Fitting a nanobody to a helix of acylphosphatase

A glutamine stood in the middle of an exposed helix on bacterial acylphosphatase, with arginines to one side and small hydrophobic residues to the other. This was the site for our nanobody. Every structure and every effect on binding described here was predicted by computation, not measured.

The target sequence was: MKAVKLTISGKVQGVGYRRWFAQYAVALGLKGYVMNLDSDAVEALLLGDDGMVAELVNRAKVGPTHAVVTDVVIVELASEQQTFTDFQIRRE

The starting nanobody was: EVQLVESGGGLVQAGGFLRLSCELRGSLPDDSVSAWFRQAPGKEREFVAGMVGDGFPAEFVKGRFTISRDNAKSTVYLQMSSLKPEDTAIYFCARFSFEEDDDETTLYEYWGRGTQVTVSS

The two are predicted to dock like this:
């Protein structure tokens, strides 16, 4: 069980990043959320299997076809303090 | 309008093989997520395998179970190998579709009725 928070920078809003991210999250059995920040960045939280979290983190550095990811800041969280039961695309 | 129909479950000896099938009746986007879950008696439903469209598969049970998709037959498979008694469960197929409308994205979930897999020692 692993929990991370990602801050993803680049051309990542308005390019289908959140939908793409959510699809891979549910395909990997992960919980959490993804949302646009007031800045040009995207924030995500992942909760689940260590290997599946690592897989999506690696994919997040590339993103969908029209995205240009320039940075991914990763912060590890206490997984026992996370209570997500699904994966959500949140509003700003 | 969208219906998922599982088949291929049954009784099998430990060390055996099964292939579960999940036929999609109706239509979903090509990039919809396909997944398998299972639920053993007294346990919560757990993720088994998934894939985005016909792209990469994700495997959970250490390479023993492989998800695949045949678009010509509108069917998703779970190839199960080296089966163990602890794999005994009801296996459900699922499809997930994220649909965007302006500022909102809605998740649509579609679930099959499940198929029983029983692995005897």
């Amino acid at each position: 069980m692993k929990a991370v928070k990602l801050t993803i920078s680049g051309k990542v809003q308005g390019v289908g990043y959140r939908r793409w991210f959510a699809q891979y999250a549910v395909a990997l059995g992960l919980k959490g959320y993804v949302m646009n920040l007031d800045s040009d960045a995207v924030e995500a939280l992942l909760l689940g299997d260590d290997g599946m979290v690592a897989e999506l983190v690696n994919r997040a550095k590339v993103g969908p076809t029209h995205a240009v990811v320039t940075d991914v800041v990763i912060v590890e969280l206490a997984s026992e303090q996370q209570t997500f039961t699904d994966f959500q695309i949140r509003r700003e | 309008e969208v219906q998922l129909v599982e088949s291929g479950g049954g009784l099998v000896q430990a060390g055996g093989f099964l292939r579960l099938s999940c036929e999609l009746r109706g239509s979903l986007p090509d990039d919809s997520v396909s997944a398998w879950f299972r639920q053993a008696p007294g346990k919560e439903r757990e993720f088994v395998a998934g894939m985005v469209g016909d792209g990469f598969p994700a495997e959970f049970v250490k390479g023993r179970f492989t998800i695949s998709r045949d678009n010509a037959k509108s069917t998703v498979y779970l190839q199960m190998s080296s089966l163990k008694p602890e794999d005994t469960a009801i296996y459900f197929c699922a499809r997930f579709s994220f649909e965007e409308d302006d500022d909102e994205t809605t998740l649509y979930e579609y679930w099959g009725r499940g198929t029983q897999v029983t692995v005897s020692s």

Numbering ran sequentially along each chain, without an antibody scheme. The nanobody's CDR loops surrounded the target's Gln23, while its framework Phe47 lay against target residues Ala27, Leu28 and Gly29. Each mutant was built on the working design, the best so far, and compared with it.

We began with valine 33 to asparagine in CDR1 and phenylalanine 98 to aspartate in CDR3. By the model, this mutant was far less likely to bind. Val33 had covered the target's Gln23, Val26 and Ala27, and Phe98 had stretched from its Arg19 to Ile89. No reliable complex emerged, perhaps because polar groups were costly to bury there.

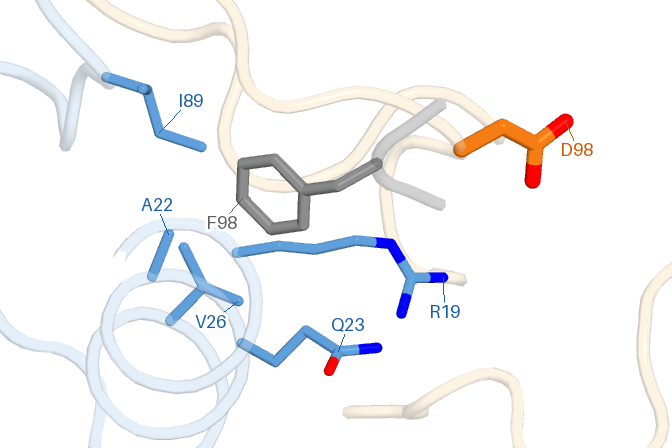
Phenylalanine 98 to aspartate, overlaid on the earlier pose near target Arg19, Gln23 and Ile89, with the old side chain gray, the new orange and target residues blue. Here and below, any dashes link polar atoms that lie close in one sampled model; only those that persist from model to model count as bonds in the text.

Valine 33 to threonine, alone, made binding less likely in the model. Threonine gained a hydrogen bond to the target's Gln23 backbone and kept touching Ala27, but let go of Val26. As the two side chains were similar in shape, the patch seemed to prefer a methyl to a hydroxyl.

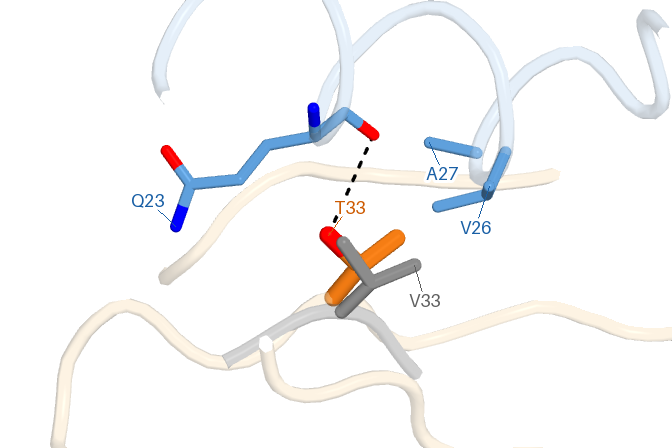
Valine 33 to threonine, beside target Gln23, Val26 and Ala27.

Threonine 105 to valine, in CDR3, was predicted to be more likely to bind and became the working design. Threonine had touched only the target's Ile89; valine also reached Arg19, plausibly along its hydrocarbon stem. Nearby, the binder's Glu100 gained a salt bridge to target Arg18, and its Asp103 a backbone hydrogen bond to the same arginine.

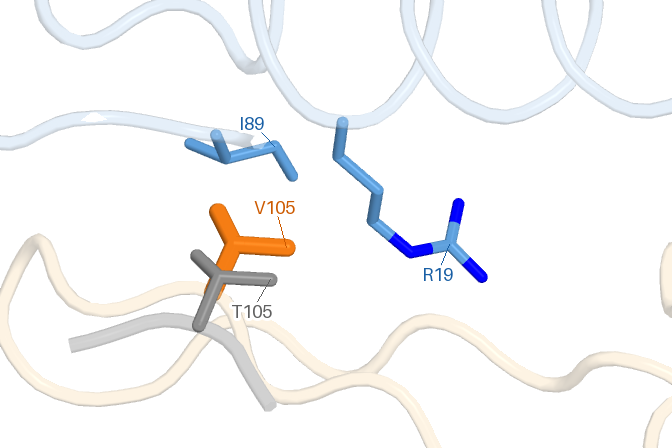
Threonine 105 to valine, beside target Arg19 and Ile89.

Next came methionine 51 to phenylalanine and alanine 58 to lysine in CDR2, with valine 105 to threonine. The modelled likelihood of binding hardly moved, so the working design stayed. Position 51 still only grazed the target's Ala27, Lys58 left Leu28, and the recent gains at Arg18 and Arg19 disappeared. The binder's Val52 newly met target Ala27, but what offset the losses was unclear.

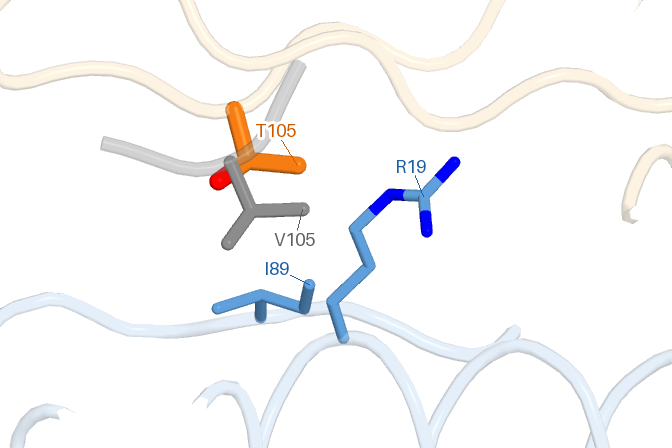
Valine 105 to threonine, beside target Arg19 and Ile89.

Glycine 50 to glutamate and valine 52 to tyrosine in CDR2, with aspartate 103 to serine, left a mutant far less likely to bind, by the model. Gly50 had skimmed the target's Ala27, Val52 had rested on Tyr24, and Asp103 had paired with Arg18. No dependable pose remained. Crowding or the lost charge pair could have been responsible.

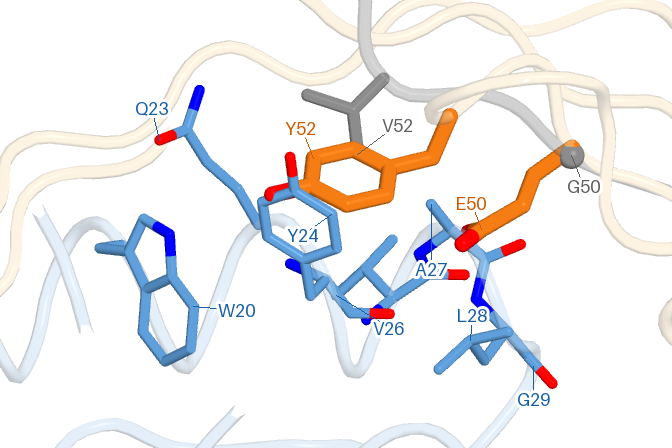
Valine 52 to tyrosine and glycine 50 to glutamate, overlaid on the earlier pose near target Tyr24 and Ala27.

With phenylalanine 56 to serine in CDR2, phenylalanine 98 to glycine and glutamate 100 to arginine, predicted binding became much less likely. The rings had covered separate target patches, around Tyr24 and Leu28 and around Arg19 and Ala22, which their small replacements hardly reached. Arg100 gave up the salt bridge to the target's like-charged Arg18, and the whole nanobody shifted.

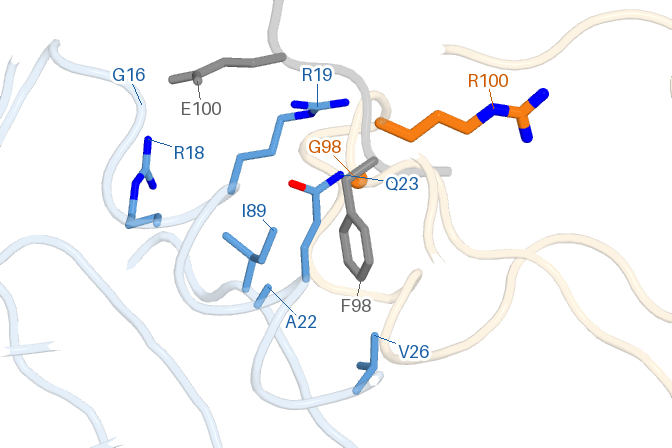
Phenylalanine 98 to glycine and glutamate 100 to arginine, near target Arg18, Arg19 and Gln23.

Glycine 50 to phenylalanine, on its own, gave a mutant the model judged far less likely to bind. It could not be placed with confidence. Glycine had sat just off the target's Ala27, suggesting a gap too narrow for a ring.

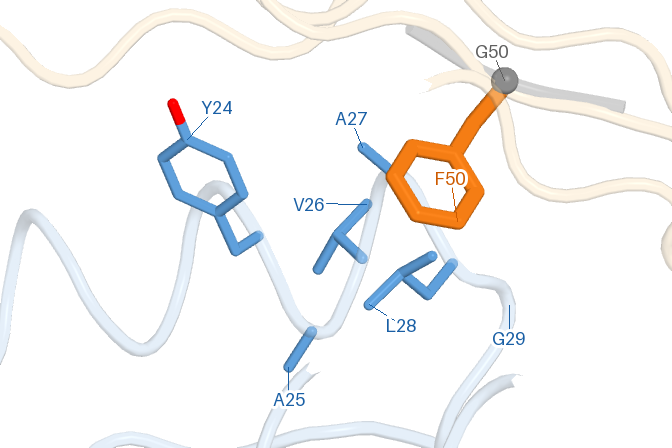
Glycine 50 to phenylalanine, overlaid on the earlier pose near target Ala27 and Leu28.

Valine 52 to phenylalanine, phenylalanine 56 to histidine and proline 57 to isoleucine, all in CDR2, made binding more likely by the model and were carried forward. Where valine had touched the target's Tyr24, Phe52 also reached Trp20 and Gln23. His56 exchanged target Tyr24, Glu55 and Arg59 for Ala27, keeping Leu28, while Ile57 brushed the target's Met52. The binder's Asp54 gained a salt bridge to target Arg59. The loop seemed to fit better, though no single mutation could be credited.

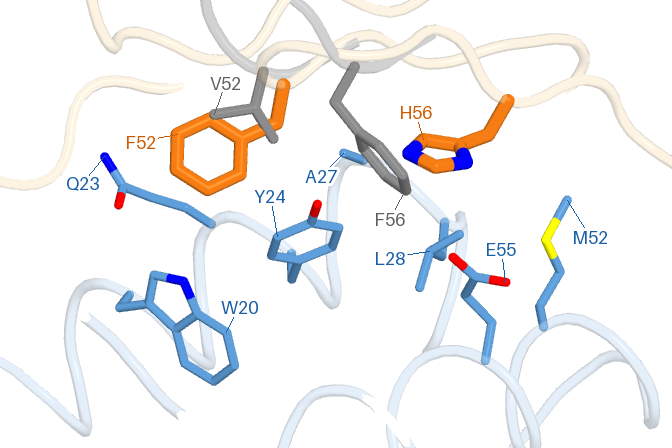
Valine 52 to phenylalanine and phenylalanine 56 to histidine, overlaid on the new pose near target Trp20, Tyr24 and Leu28.

We then saw glycine 50 to isoleucine, phenylalanine 52 to threonine and histidine 56 to isoleucine. This mutant was computed to be much less likely to bind, and had no credible pose. It removed the rings lying on the target's Tyr24 and Leu28, and again put bulk into the gap over Ala27. Either might have sufficed.

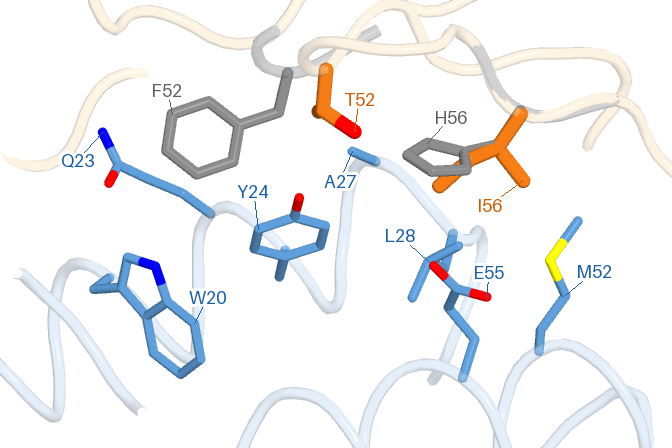
Histidine 56 to isoleucine and phenylalanine 52 to threonine, overlaid on the earlier pose near target Tyr24, Ala27 and Leu28.

Aspartate 31 to serine in CDR1, glutamate 59 to asparagine in CDR2 and phenylalanine 96 to leucine in CDR3 were together less likely to bind, by the model. Ser31 kept the backbone hydrogen bond to the target's Gln23 but lost the side-chain one, along with the Arg19 salt bridge. Leu96 still met target Val26. A new hydrogen bond from Asn59 to target Asp49 apparently could not make up for the looser hold on Arg19.

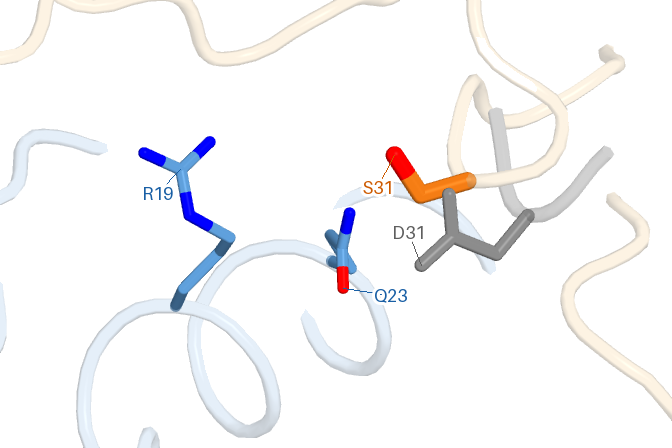
Aspartate 31 to serine, beside target Arg19 and Gln23.

For valine 33 to aspartate, the model found binding far less likely. The packing on the target's Gln23, Val26 and Ala27 gave way to no trustworthy pose. Burying a charge was probably harder still than burying threonine's hydroxyl.

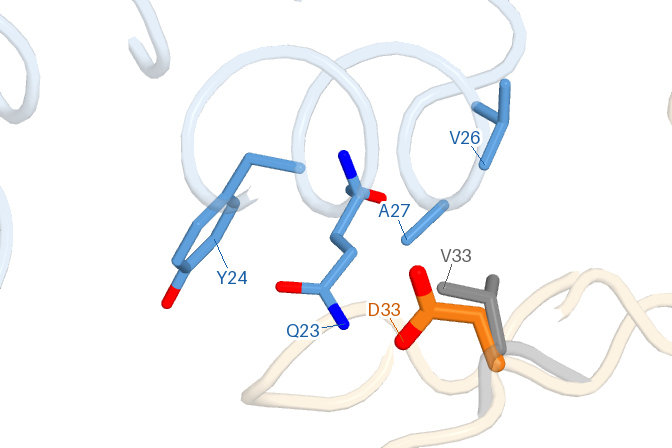
Valine 33 to aspartate, overlaid on the earlier pose near target Gln23, Val26 and Ala27.

Phenylalanine 98 to tyrosine was less likely to bind, according to the model. Tyrosine kept every old contact and added a hydrogen bond to the backbone of target Phe87. However, the binder's Asp103 lost its backbone bond to target Arg18, and its Val105 left target Arg19. Accommodating the hydroxyl may have disturbed the rest of CDR3.

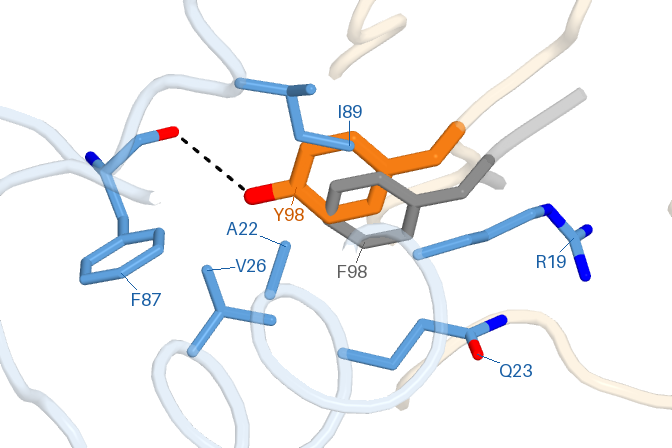
Phenylalanine 98 to tyrosine, near target Arg19, Phe87 and Ile89.

Histidine 56 to tyrosine made the mutant much less likely to bind in the prediction. The larger ring kept the target's Leu28 but traded Ala27 for Glu55, and the binder's Phe52 slipped off target Trp20. These modest changes did not explain so large a drop.

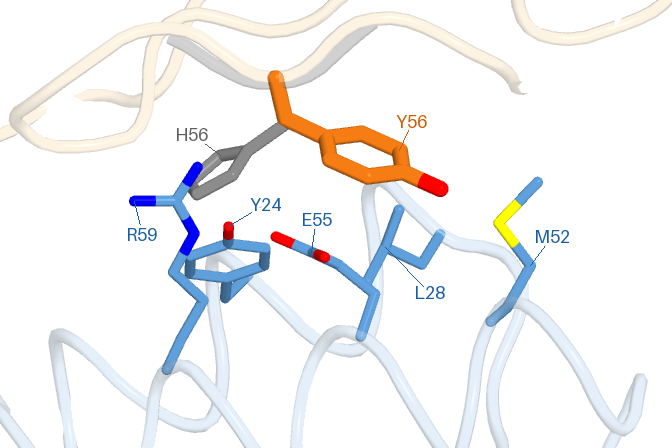
Histidine 56 to tyrosine, overlaid on the new pose near target Leu28 and Glu55.

Aspartate 31 to glutamate, phenylalanine 96 to tyrosine and glutamate 104 to asparagine were about as likely to bind as before, by the model, and were not kept. Glu31 lost aspartate's hold on the target's Arg19 and Gln23, while Tyr96 stayed on Val26. Asn104 added a hydrogen bond to target Arg91, and the binder's Glu100 took over the Arg19 salt bridge, perhaps compensating.

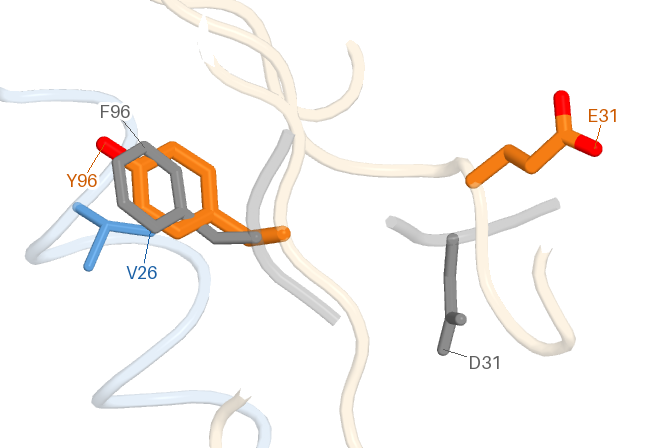
Aspartate 31 to glutamate and phenylalanine 96 to tyrosine, overlaid on the new pose with target Val26.

After glutamate 100 to tryptophan, the model rated binding less likely. Glutamate had by then only skirted the target's Gly16, Arg18 and Arg19. Tryptophan settled on Arg19, but the binder's Val105 lost that arginine and its Asp103 lost the backbone bond to target Arg18. The ring seemed to compete with its neighbors.

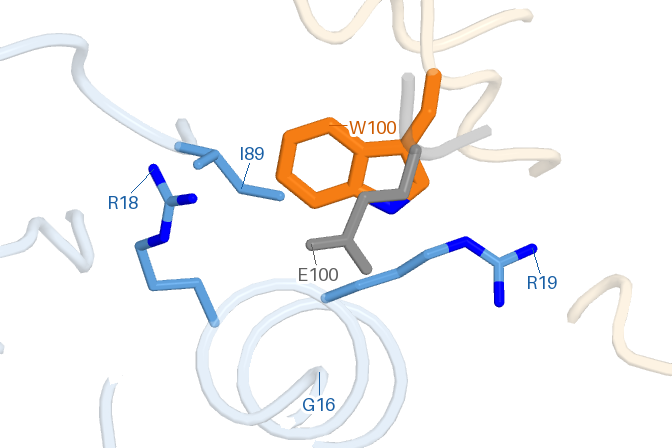
Glutamate 100 to tryptophan, near target Gly16, Arg18 and Arg19.

Phenylalanine 96 to tyrosine with phenylalanine 98 to valine was more likely to bind, by the model, and became the working design. Tyr96 remained on the target's Val26. Val98 kept the backbone hydrogen bond to target Arg19 and the packing on Arg19, Ala22 and Gln23, but gave up Val26 and Ile89. The binder's Phe52 left target Trp20, and its Glu109 came near the like-charged target Asp86. The contacts did not account for the gain.

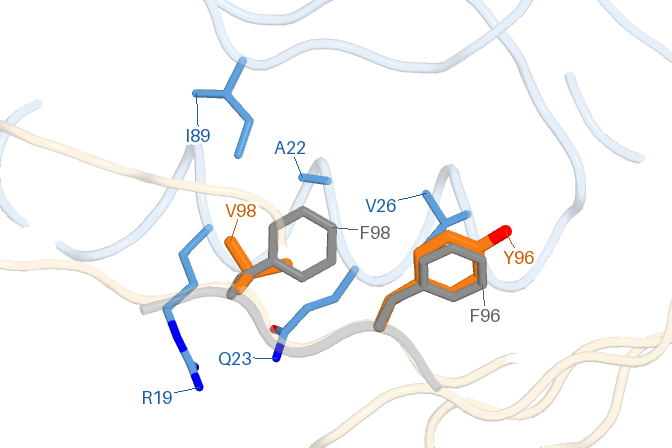
Phenylalanine 98 to valine and phenylalanine 96 to tyrosine, near target Arg19, Ala22 and Val26.

Valine 33 to threonine, glycine 50 to alanine and aspartate 54 to serine produced a mutant predicted to be far less likely to bind. Ala50 now pressed on the target's Ala27, Thr33 had only a faint hold on Gln23 and Ala27, and Ser54 lost the salt bridge to target Arg59. Even one methyl at position 50 may have wedged the surfaces apart, though threonine 33 had already been unfavorable alone.

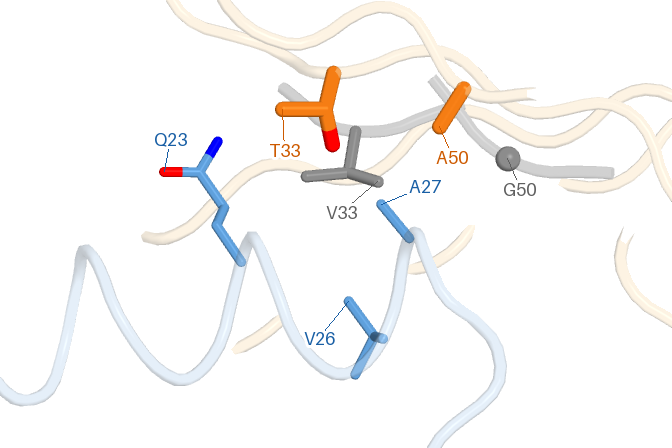
Valine 33 to threonine and glycine 50 to alanine, beside target Gln23, Val26 and Ala27.

The best design therefore carried Phe52, His56, Ile57, Tyr96, Val98 and Val105. By the model, it was far more likely to bind than the starting nanobody, and its interface was confidently predicted.

Its sequence was: EVQLVESGGGLVQAGGFLRLSCELRGSLPDDSVSAWFRQAPGKEREFVAGMFGDGHIAEFVKGRFTISRDNAKSTVYLQMSSLKPEDTAIYFCARYSVEEDDDEVTLYEYWGRGTQVTVSS

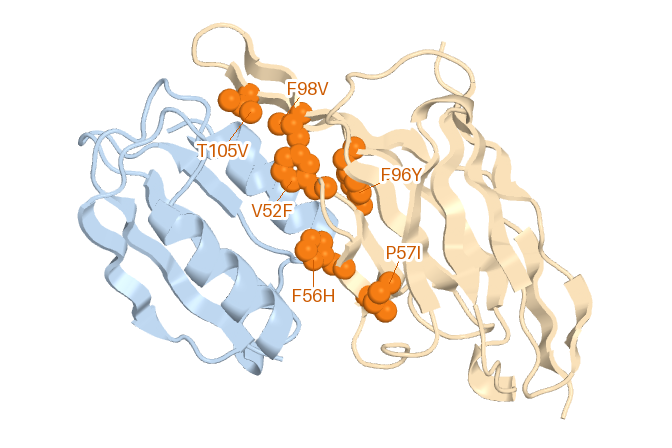
The final complex, with the target pale blue, the nanobody pale orange and side chains differing from the start as orange spheres.

The predictions favored a close, hydrophobic cover over the target's helix. On the binder, that meant valine at 33, the framework Phe47, phenylalanine at 52 with histidine at 56, an aromatic ring at 96, and nonpolar side chains at 98 and 105, where valine was enough. Around the edge, the binder's acidic Asp31, Asp54, Asp103 and Glu104 met the target's Arg19, Arg59, Arg18 and Arg91, respectively, although none was tested alone.

The predictions disfavored polar residues at binder position 33, tyrosine at 56 or 98, and tryptophan at 100. Every mutant that replaced the binder's Gly50 also fared far worse, so that space over the target's Ala27 seemed best left open.